# Mutating a helical minibinder against an archaeal ferredoxin

The target is a ferredoxin from an unclassified Candidatus Bathyarchaeota, possibly one domain of a longer protein. Every structure and binding effect described here is a computational prediction, and none has been measured.

Target sequence: MPAVKVDNDKCTGCGTCVEVCPVNVFELKNLPEYPDTQKSVPEREEDCIACMACVTSCPTEAITVEE

Starting binder, 78 residues: PSGEEEAEKVIEATKGLSNKDFIRVNKDFLINFGKEKGKEDFAREVAEKAFSGYEKMEKEKAIKKVRILMKVMIDKIQ

The binder lays helices 3 and 4 against a patch built from two stretches of the target, Val18 to Asn24 and Asp47 to Cys51. On helix 4, Ile68 rests against target Val20 and Pro22, Leu69 against Pro22, and Val72 against target Ile49 and Cys51.

A lysine stands at each end of this nonpolar strip. Binder Lys65 hydrogen-bonds to the target backbone at Val18, Glu19 and Cys21 and to Asn24, while lying along Glu19. Binder Lys76 leans on target Ile49 and hydrogen-bonds to its backbone. From helix 3, Lys49 forms a salt bridge with target Asp47, and Tyr54 hydrogen-bonds to the backbone of target Pro22.

This is our first template, meaning the best design so far, on which each new design is built.

## 1. K65E

K65E seems to hurt predicted binding badly. Binder Lys65 offers its ammonium group to the target backbone at Val18, Glu19 and Cys21, and with glutamate there the binder has no reliable placement. A carboxylate cannot donate hydrogen bonds and would face electron-rich carbonyl oxygens beside an acidic residue, which probably explains the loss. The template stays.

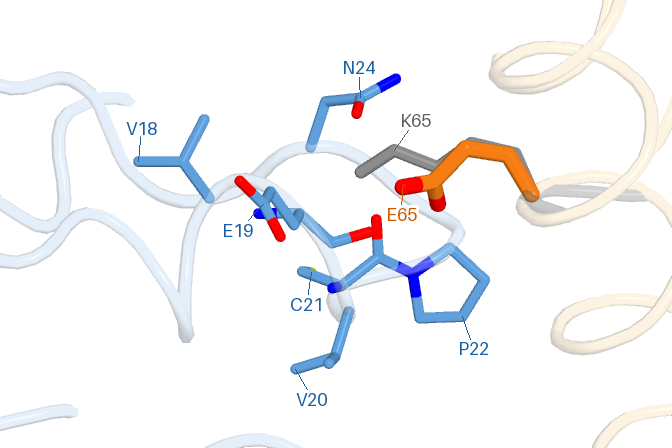
K65E laid onto the template's pose, with the old side chain gray, the new one orange, and target residues including Val18, Glu19, Cys21 and Asn24 blue. Here and below, any dashes link polar atoms that lie close in one sampled model; a bond that most other predictions lack is treated as absent in the text.

## 2. A13E, K65Y and L69M

With A13E, K65Y and L69M, the design is predicted to be a far poorer binder than the template, and no convincing complex forms. Binder Ala13 has no steady contact to lose, so suspicion falls on helix 4. Tyrosine lacks the charged tip of Lys65, and methionine puts a more flexible chain where Leu69 meets target Pro22. The effects cannot be separated, and none of the mutations is kept.

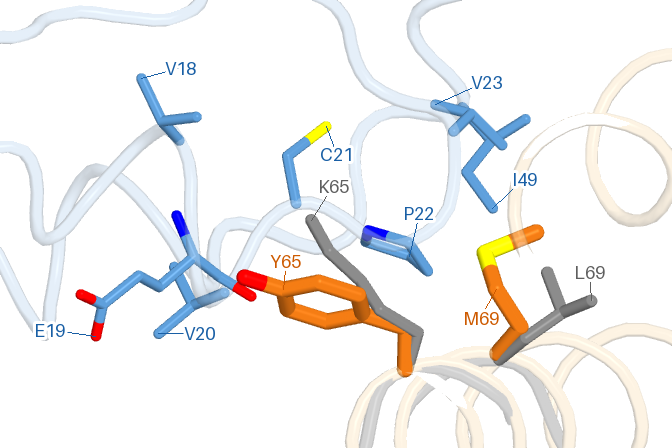
K65Y and L69M laid onto the template's pose, near target Val18 to Val23 and Ile49.

## 3. K49L, L69I and M73I

Swapping in K49L, L69I and M73I is expected to leave a much weaker binder, one with no well-defined position on the target. Leucine at binder position 49 cannot keep the salt bridge to target Asp47. The isoleucines bring branching close to the backbone of helix 4, where Leu69 meets target Pro22 and Met73 grazes target Ile49. Lost charge pairing and altered packing may both contribute, and the template is unchanged.

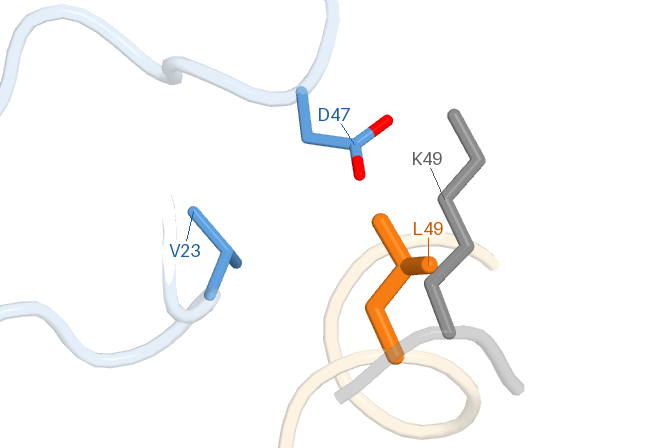
K49L beside target Val23 and Asp47.

## 4. A13E, F29W and A43V

Once A13E, F29W and A43V are introduced, the design is predicted to bind more tightly. These positions lie on binder helices 1, 2 and 3 respectively, and none makes a lasting target contact before or after, so the contacts do not explain the gain. The larger tryptophan and valine might firm up the binder's own fold, but no single mutation can take the credit. This design becomes the template, carrying all three forward.

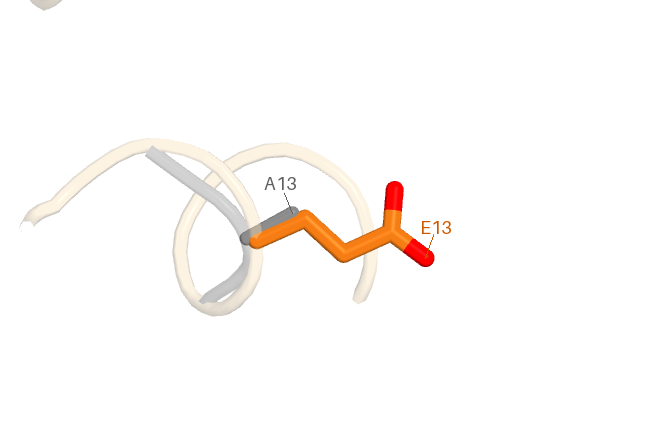
A13E on the binder, with no target residue near enough to draw.

## 5. K76Y

The computed binding call for K76Y is a large loss. Like the lysine, the tyrosine near the end of helix 4 hydrogen-bonds to the backbone of target Ile49. It also reaches the backbone of target Ala50, and its packing moves from Ile49 to Cys51.

Those contacts look respectable, so the cost may lie in giving up the lysine's fit along Ile49, or its positive charge against an acidic target. An added hydrogen bond need not improve a design, and we keep Lys76.

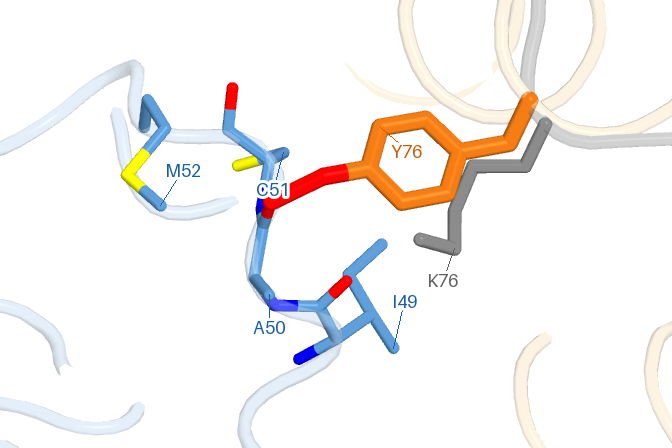
K76Y beside target Ile49, Ala50, Cys51 and Met52.

## 6. A50P, K65Y and I68M

Together, A50P, K65Y and I68M appear to damage modelled binding severely, and the binder finds no settled pose. Binder Ala50 only brushes target Pro22, but a proline there is liable to kink helix 3. The design also gives up the Lys65 network and changes the side chain covering target Val20 and Pro22. Any of these could be enough, and all are discarded.

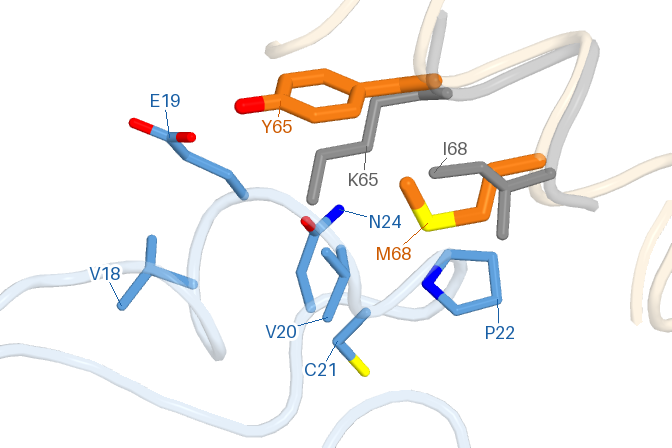
K65Y and I68M laid onto the template's pose, near target Val18 to Pro22 and Asn24.

## 7. Y54D

Y54D likely makes a much poorer binder than the template, by the prediction. Binder Tyr54 reaches from helix 3 to the backbone of target Pro22, whereas the short aspartate holds no steady contact.

The change spreads to helix 4, where Lys65 loses its hydrogen bonds to target Val18 and Glu19 and its packing on Glu19. A new salt bridge from binder Lys64 to Glu19 does not compensate. The tyrosine, which we retain, seems to help seat the binder so that Lys65 can engage fully.

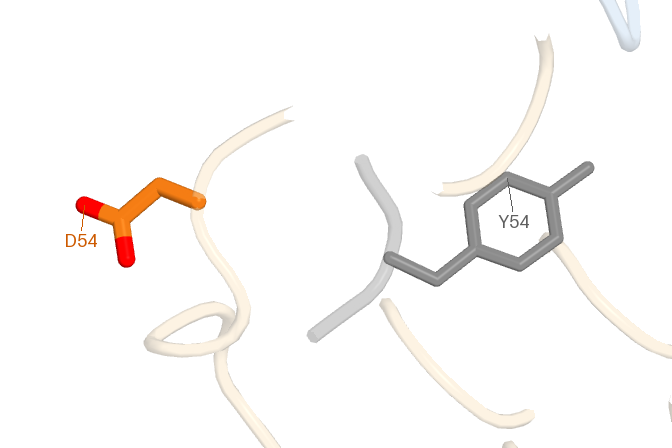
Y54D with the template laid onto the new pose, and no target residue near enough to draw.

## 8. K65Y, L69M and V72R

Bringing in K65Y, L69M and V72R is predicted to weaken binding greatly. All three lie on the contact face of helix 4, and the binder no longer docks in a dependable way. Besides disturbing the contacts around target Cys21 and Pro22, the design puts a long, charged arginine where valine meets target Ile49 and Cys51. We cannot apportion the blame, and the template stands.

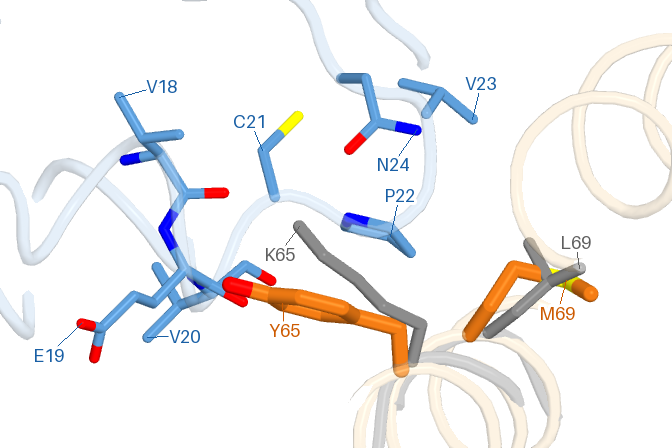
K65Y and L69M laid onto the template's pose, along target Val18 to Asn24.

## 9. V46K

With V46K in place, the design becomes a weaker binder in the prediction. Valine at this helix 3 position lies against target Ile49, and so does the lysine, so the contacts alone do not account for the drop. Perhaps a compact nonpolar side chain suits the spot better than a flexible charged one. The lysine forms no salt bridge with nearby target Glu46 or Asp47, and Val46 stays.

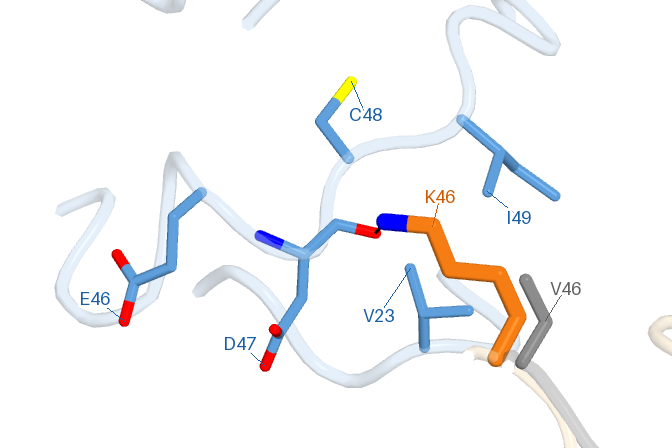
V46K near target Val23, Glu46, Asp47 and Ile49.

## 10. V72R

For V72R alone, the predicted outcome is a heavy loss. Binder Val72 sits against target Ile49 and Cys51, and with arginine no trustworthy bound arrangement emerges. The likely trouble is both size and charge, since a guanidinium group needs room and either water or an acidic partner. This mutation is damaging even without its companions from design 8, and it is dropped.

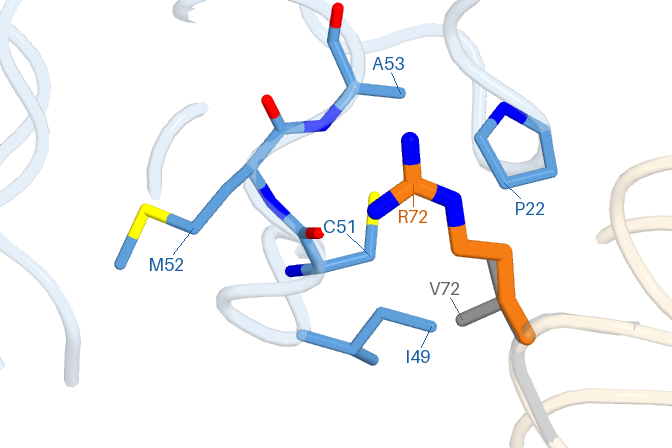
V72R laid onto the template's pose, near target Pro22, Ile49 and Cys51.

## 11. Y54W

Y54W looks very harmful to computed binding. Tryptophan is still aromatic, but it only skims target Pro22 and does not reproduce the tyrosine's hydrogen bond. Binder Ile68 also comes off Pro22 and Val72 off target Ile49, while binder Lys49 gains a contact with target Val23.

As with aspartate, a change here loosens contacts on the neighbouring helix. Both results suggest that the site needs a hydroxyl held at tyrosine's reach, so Tyr54 remains.

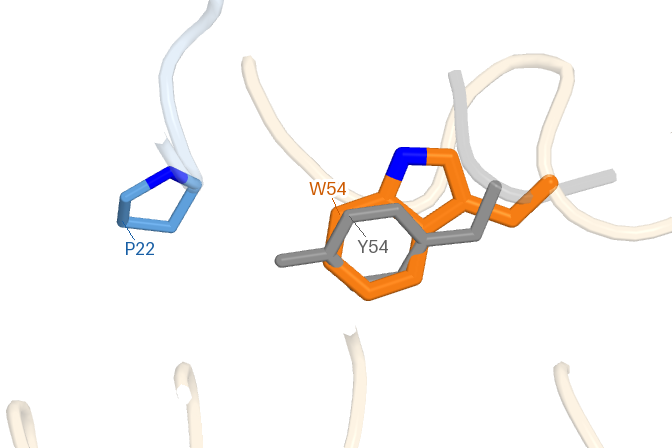
Y54W beside target Pro22, with the template laid onto the new pose.

## 12. I68L

I68L gives what is expected to be a poorer binder than the template. Leucine on helix 4 touches target Val20 and Pro22 just as isoleucine does, so no lost partner explains it. The two side chains have the same size and differ in where they branch, which suggests that isoleucine matches this surface more closely. We keep Ile68.

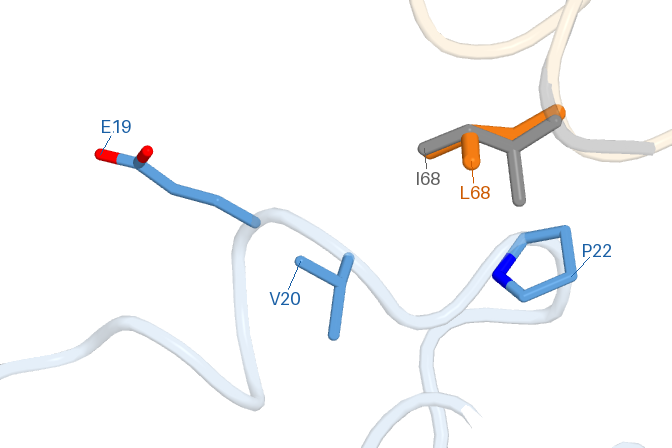
I68L beside target Glu19, Val20 and Pro22.

## 13. G53A

Swapping in G53A is predicted to leave a stronger binder. The glycine on helix 3 has no steady target contact, and the alanine makes only a glancing one with target Asn24. That touch may help, but alanine also favors a helix more than glycine does, and it may steady the turn that carries binder Tyr54. This design becomes the template, adding G53A to A13E, F29W and A43V.

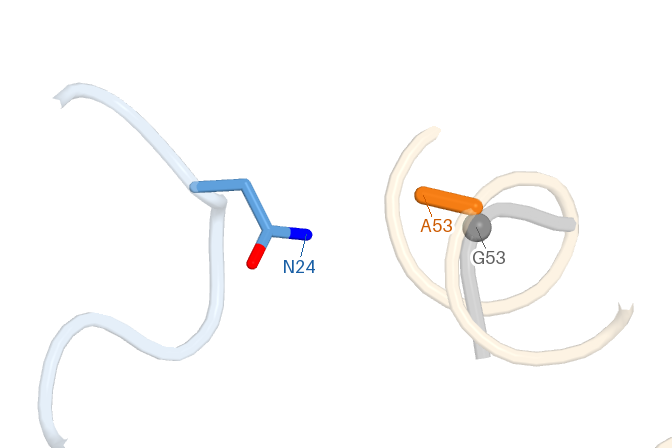
G53A beside target Asn24.

## 14. A50Y, L69I and K76F

Once A50Y, L69I and K76F are introduced, modelled binding becomes far weaker and the binder's placement is uncertain. Tyrosine adds bulk where binder Ala50 already grazes target Pro22, and isoleucine reshapes the Leu69 contact with the same proline. Phenylalanine has no side-chain donor to replace the bond from Lys76 to the backbone of target Ile49. Each is a plausible cause, and none is carried forward.

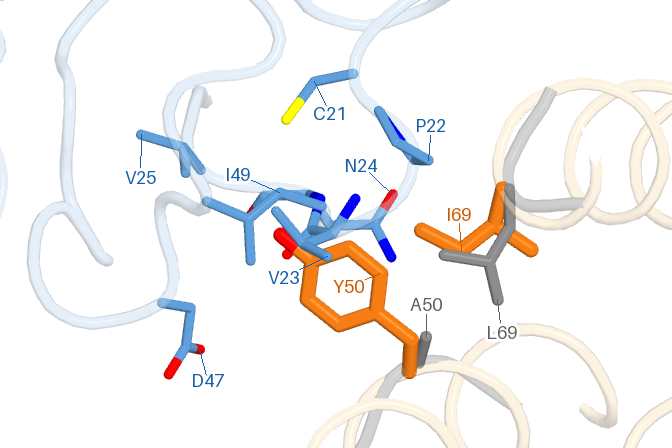
A50Y and L69I laid onto the template's pose, near target Cys21 to Val25, Asp47 and Ile49.

## 15. K49N, A53K and Y54S

The predicted call for K49N, A53K and Y54S, all on helix 3, is a large loss. Binder Asn49 keeps a hydrogen bond to target Asp47 in place of the salt bridge. The new Lys53 pairs with Asp47 instead, but comes close to the like charge of target Arg44. Ser54 loses the tyrosine's hydrogen bond and packing on target Pro22.

That loss fits the other Tyr54 replacements, although repulsion may add to it. The template is retained.

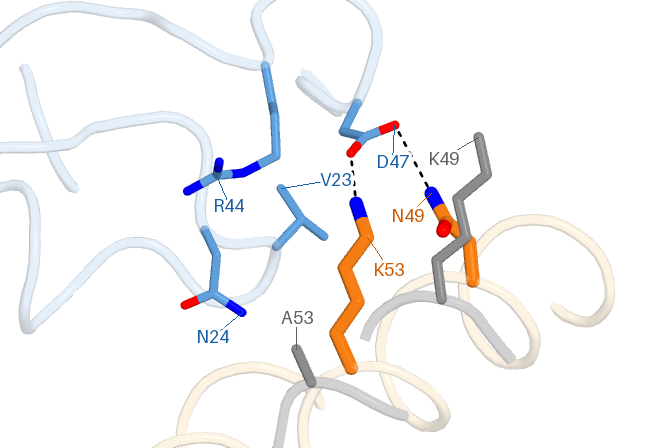
A53K and K49N near target Val23, Asn24, Arg44 and Asp47.

## 16. V46L, A50V and M57F

V46L, A50V and M57F together seem to cost a great deal of predicted binding. In the template these binder residues touch the target only lightly: Val46 at Val23 and Ile49, Ala50 at Pro22, and the loop residue Met57 at Asn24.

The mutant docks differently, with Leu46 on target Ala53, Val50 on target Cys51 and Phe57 on target Pro22. The added bulk probably does not fit the original arrangement, and the new nonpolar contacts do not make up for leaving it. We set this design aside.

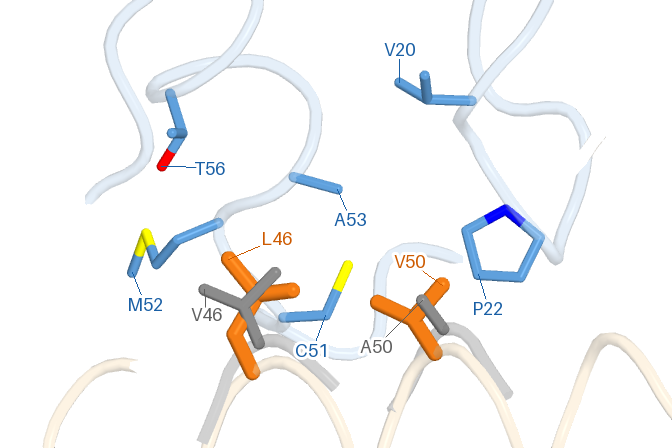
V46L and A50V with the template laid onto the new pose, near target Val20, Pro22, Cys51 and Ala53.

## 17. A53Y, K65Y and L69F

With A53Y, K65Y and L69F, the design is computed to be a far poorer binder than the template, with no clear docking. Aromatic rings replace the small alanine near target Asn24, the lysine that bonds to the target backbone, and the leucine on target Pro22. Crowding is plausible, as is the loss of the lysine's network, though K65Y has appeared only alongside other mutations. The template holds.

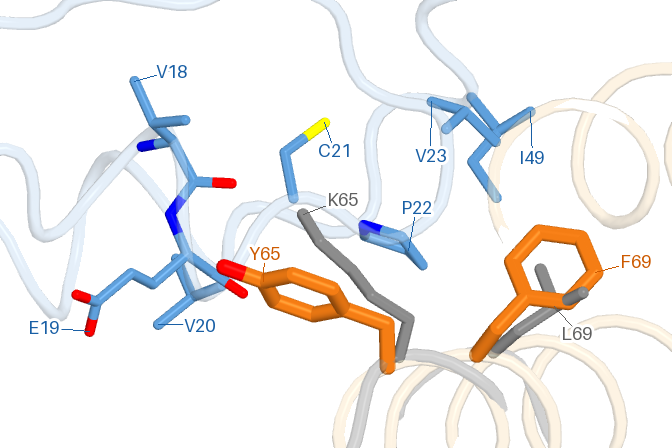
K65Y and L69F laid onto the template's pose, near target Val18 to Val23 and Ile49.

## 18. A50N

Putting in A50N is expected to leave a much weaker binder. Where the helix 3 alanine just reaches target Pro22, asparagine presses on target Val23, and binder Tyr54, a turn away, loses its packing on Pro22. A larger, polar side chain probably wedges into a close nonpolar fit. That agrees with the designs carrying proline, tyrosine or valine here, although those hold other mutations too. Ala50 stays.

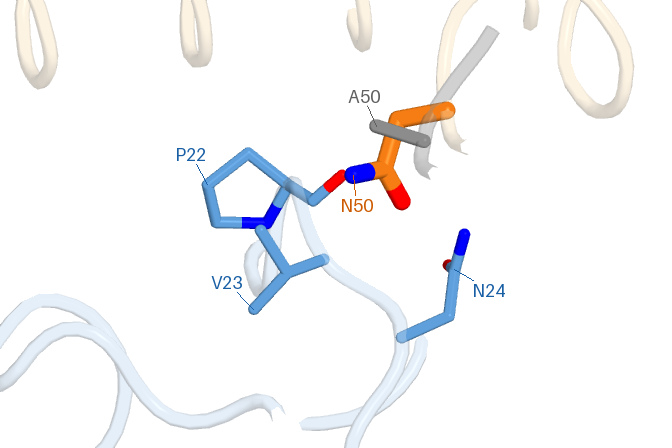
A50N beside target Pro22, Val23 and Asn24.

## 19. K49R, K65A and K76Q

Once K49R, K65A and K76Q are made, predicted binding becomes far weaker, and no credible complex results. Arginine could in principle still pair with target Asp47, and glutamine could still donate to the backbone of target Ile49. Alanine can make none of the side-chain hydrogen bonds of binder Lys65, so K65A is the leading suspect, though it is not isolated. The template is kept.

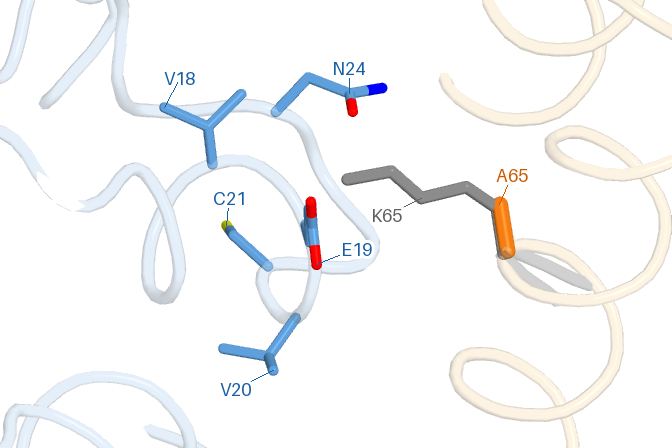
K65A laid onto the template's pose, near target Val18, Glu19, Cys21 and Asn24.

## The best design and what the target wants

Design 13, carrying A13E, F29W, A43V and G53A, is the best overall. It is predicted to bind far better than the starting design, through a confidently modelled interface that retains all the original main contact residues.

Final sequence: PSGEEEAEKVIEETKGLSNKDFIRVNKDWLINFGKEKGKEDFVREVAEKAFSAYEKMEKEKAIKKVRILMKVMIDKIQ

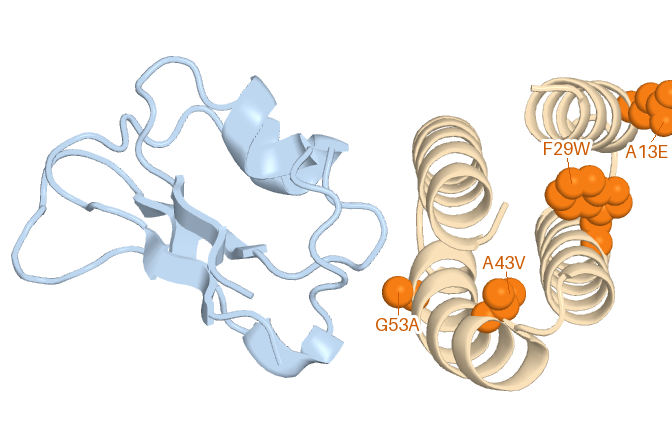
The whole final complex, with the target pale blue, the binder pale orange, and the side chains from A13E, F29W, A43V and G53A as orange spheres.

The predictions favor a binder that fits closely around target Pro22 and extends across to target Ile49 and Cys51. On helix 4, that means aliphatic side chains of the right shape: isoleucine at 68, where even leucine is worse, leucine at 69, and a small, uncharged valine at 72. On helix 3, it means tyrosine at 54, which both lies against Pro22 and hydrogen-bonds to its backbone.

Around this centre they favor lysines. Binder Lys65 serves the target backbone at Val18, Glu19 and Cys21 along with Asn24, Lys76 serves the backbone of target Ile49, and Lys49 pairs with target Asp47. The case for binder Lys49 and Leu69 is less direct, because they are only mutated in combinations.

At the margins, the predictions prefer valine at binder position 46 and alanine at 50 and 53. They disfavor an acid at 54 or 65, arginine at 72, added bulk at 50, and larger rings in place of Tyr54 or Lys76. The predicted gains come from positions with little or no target contact, so the favored approach is to preserve the contact face and look for improvements in the helices that support it.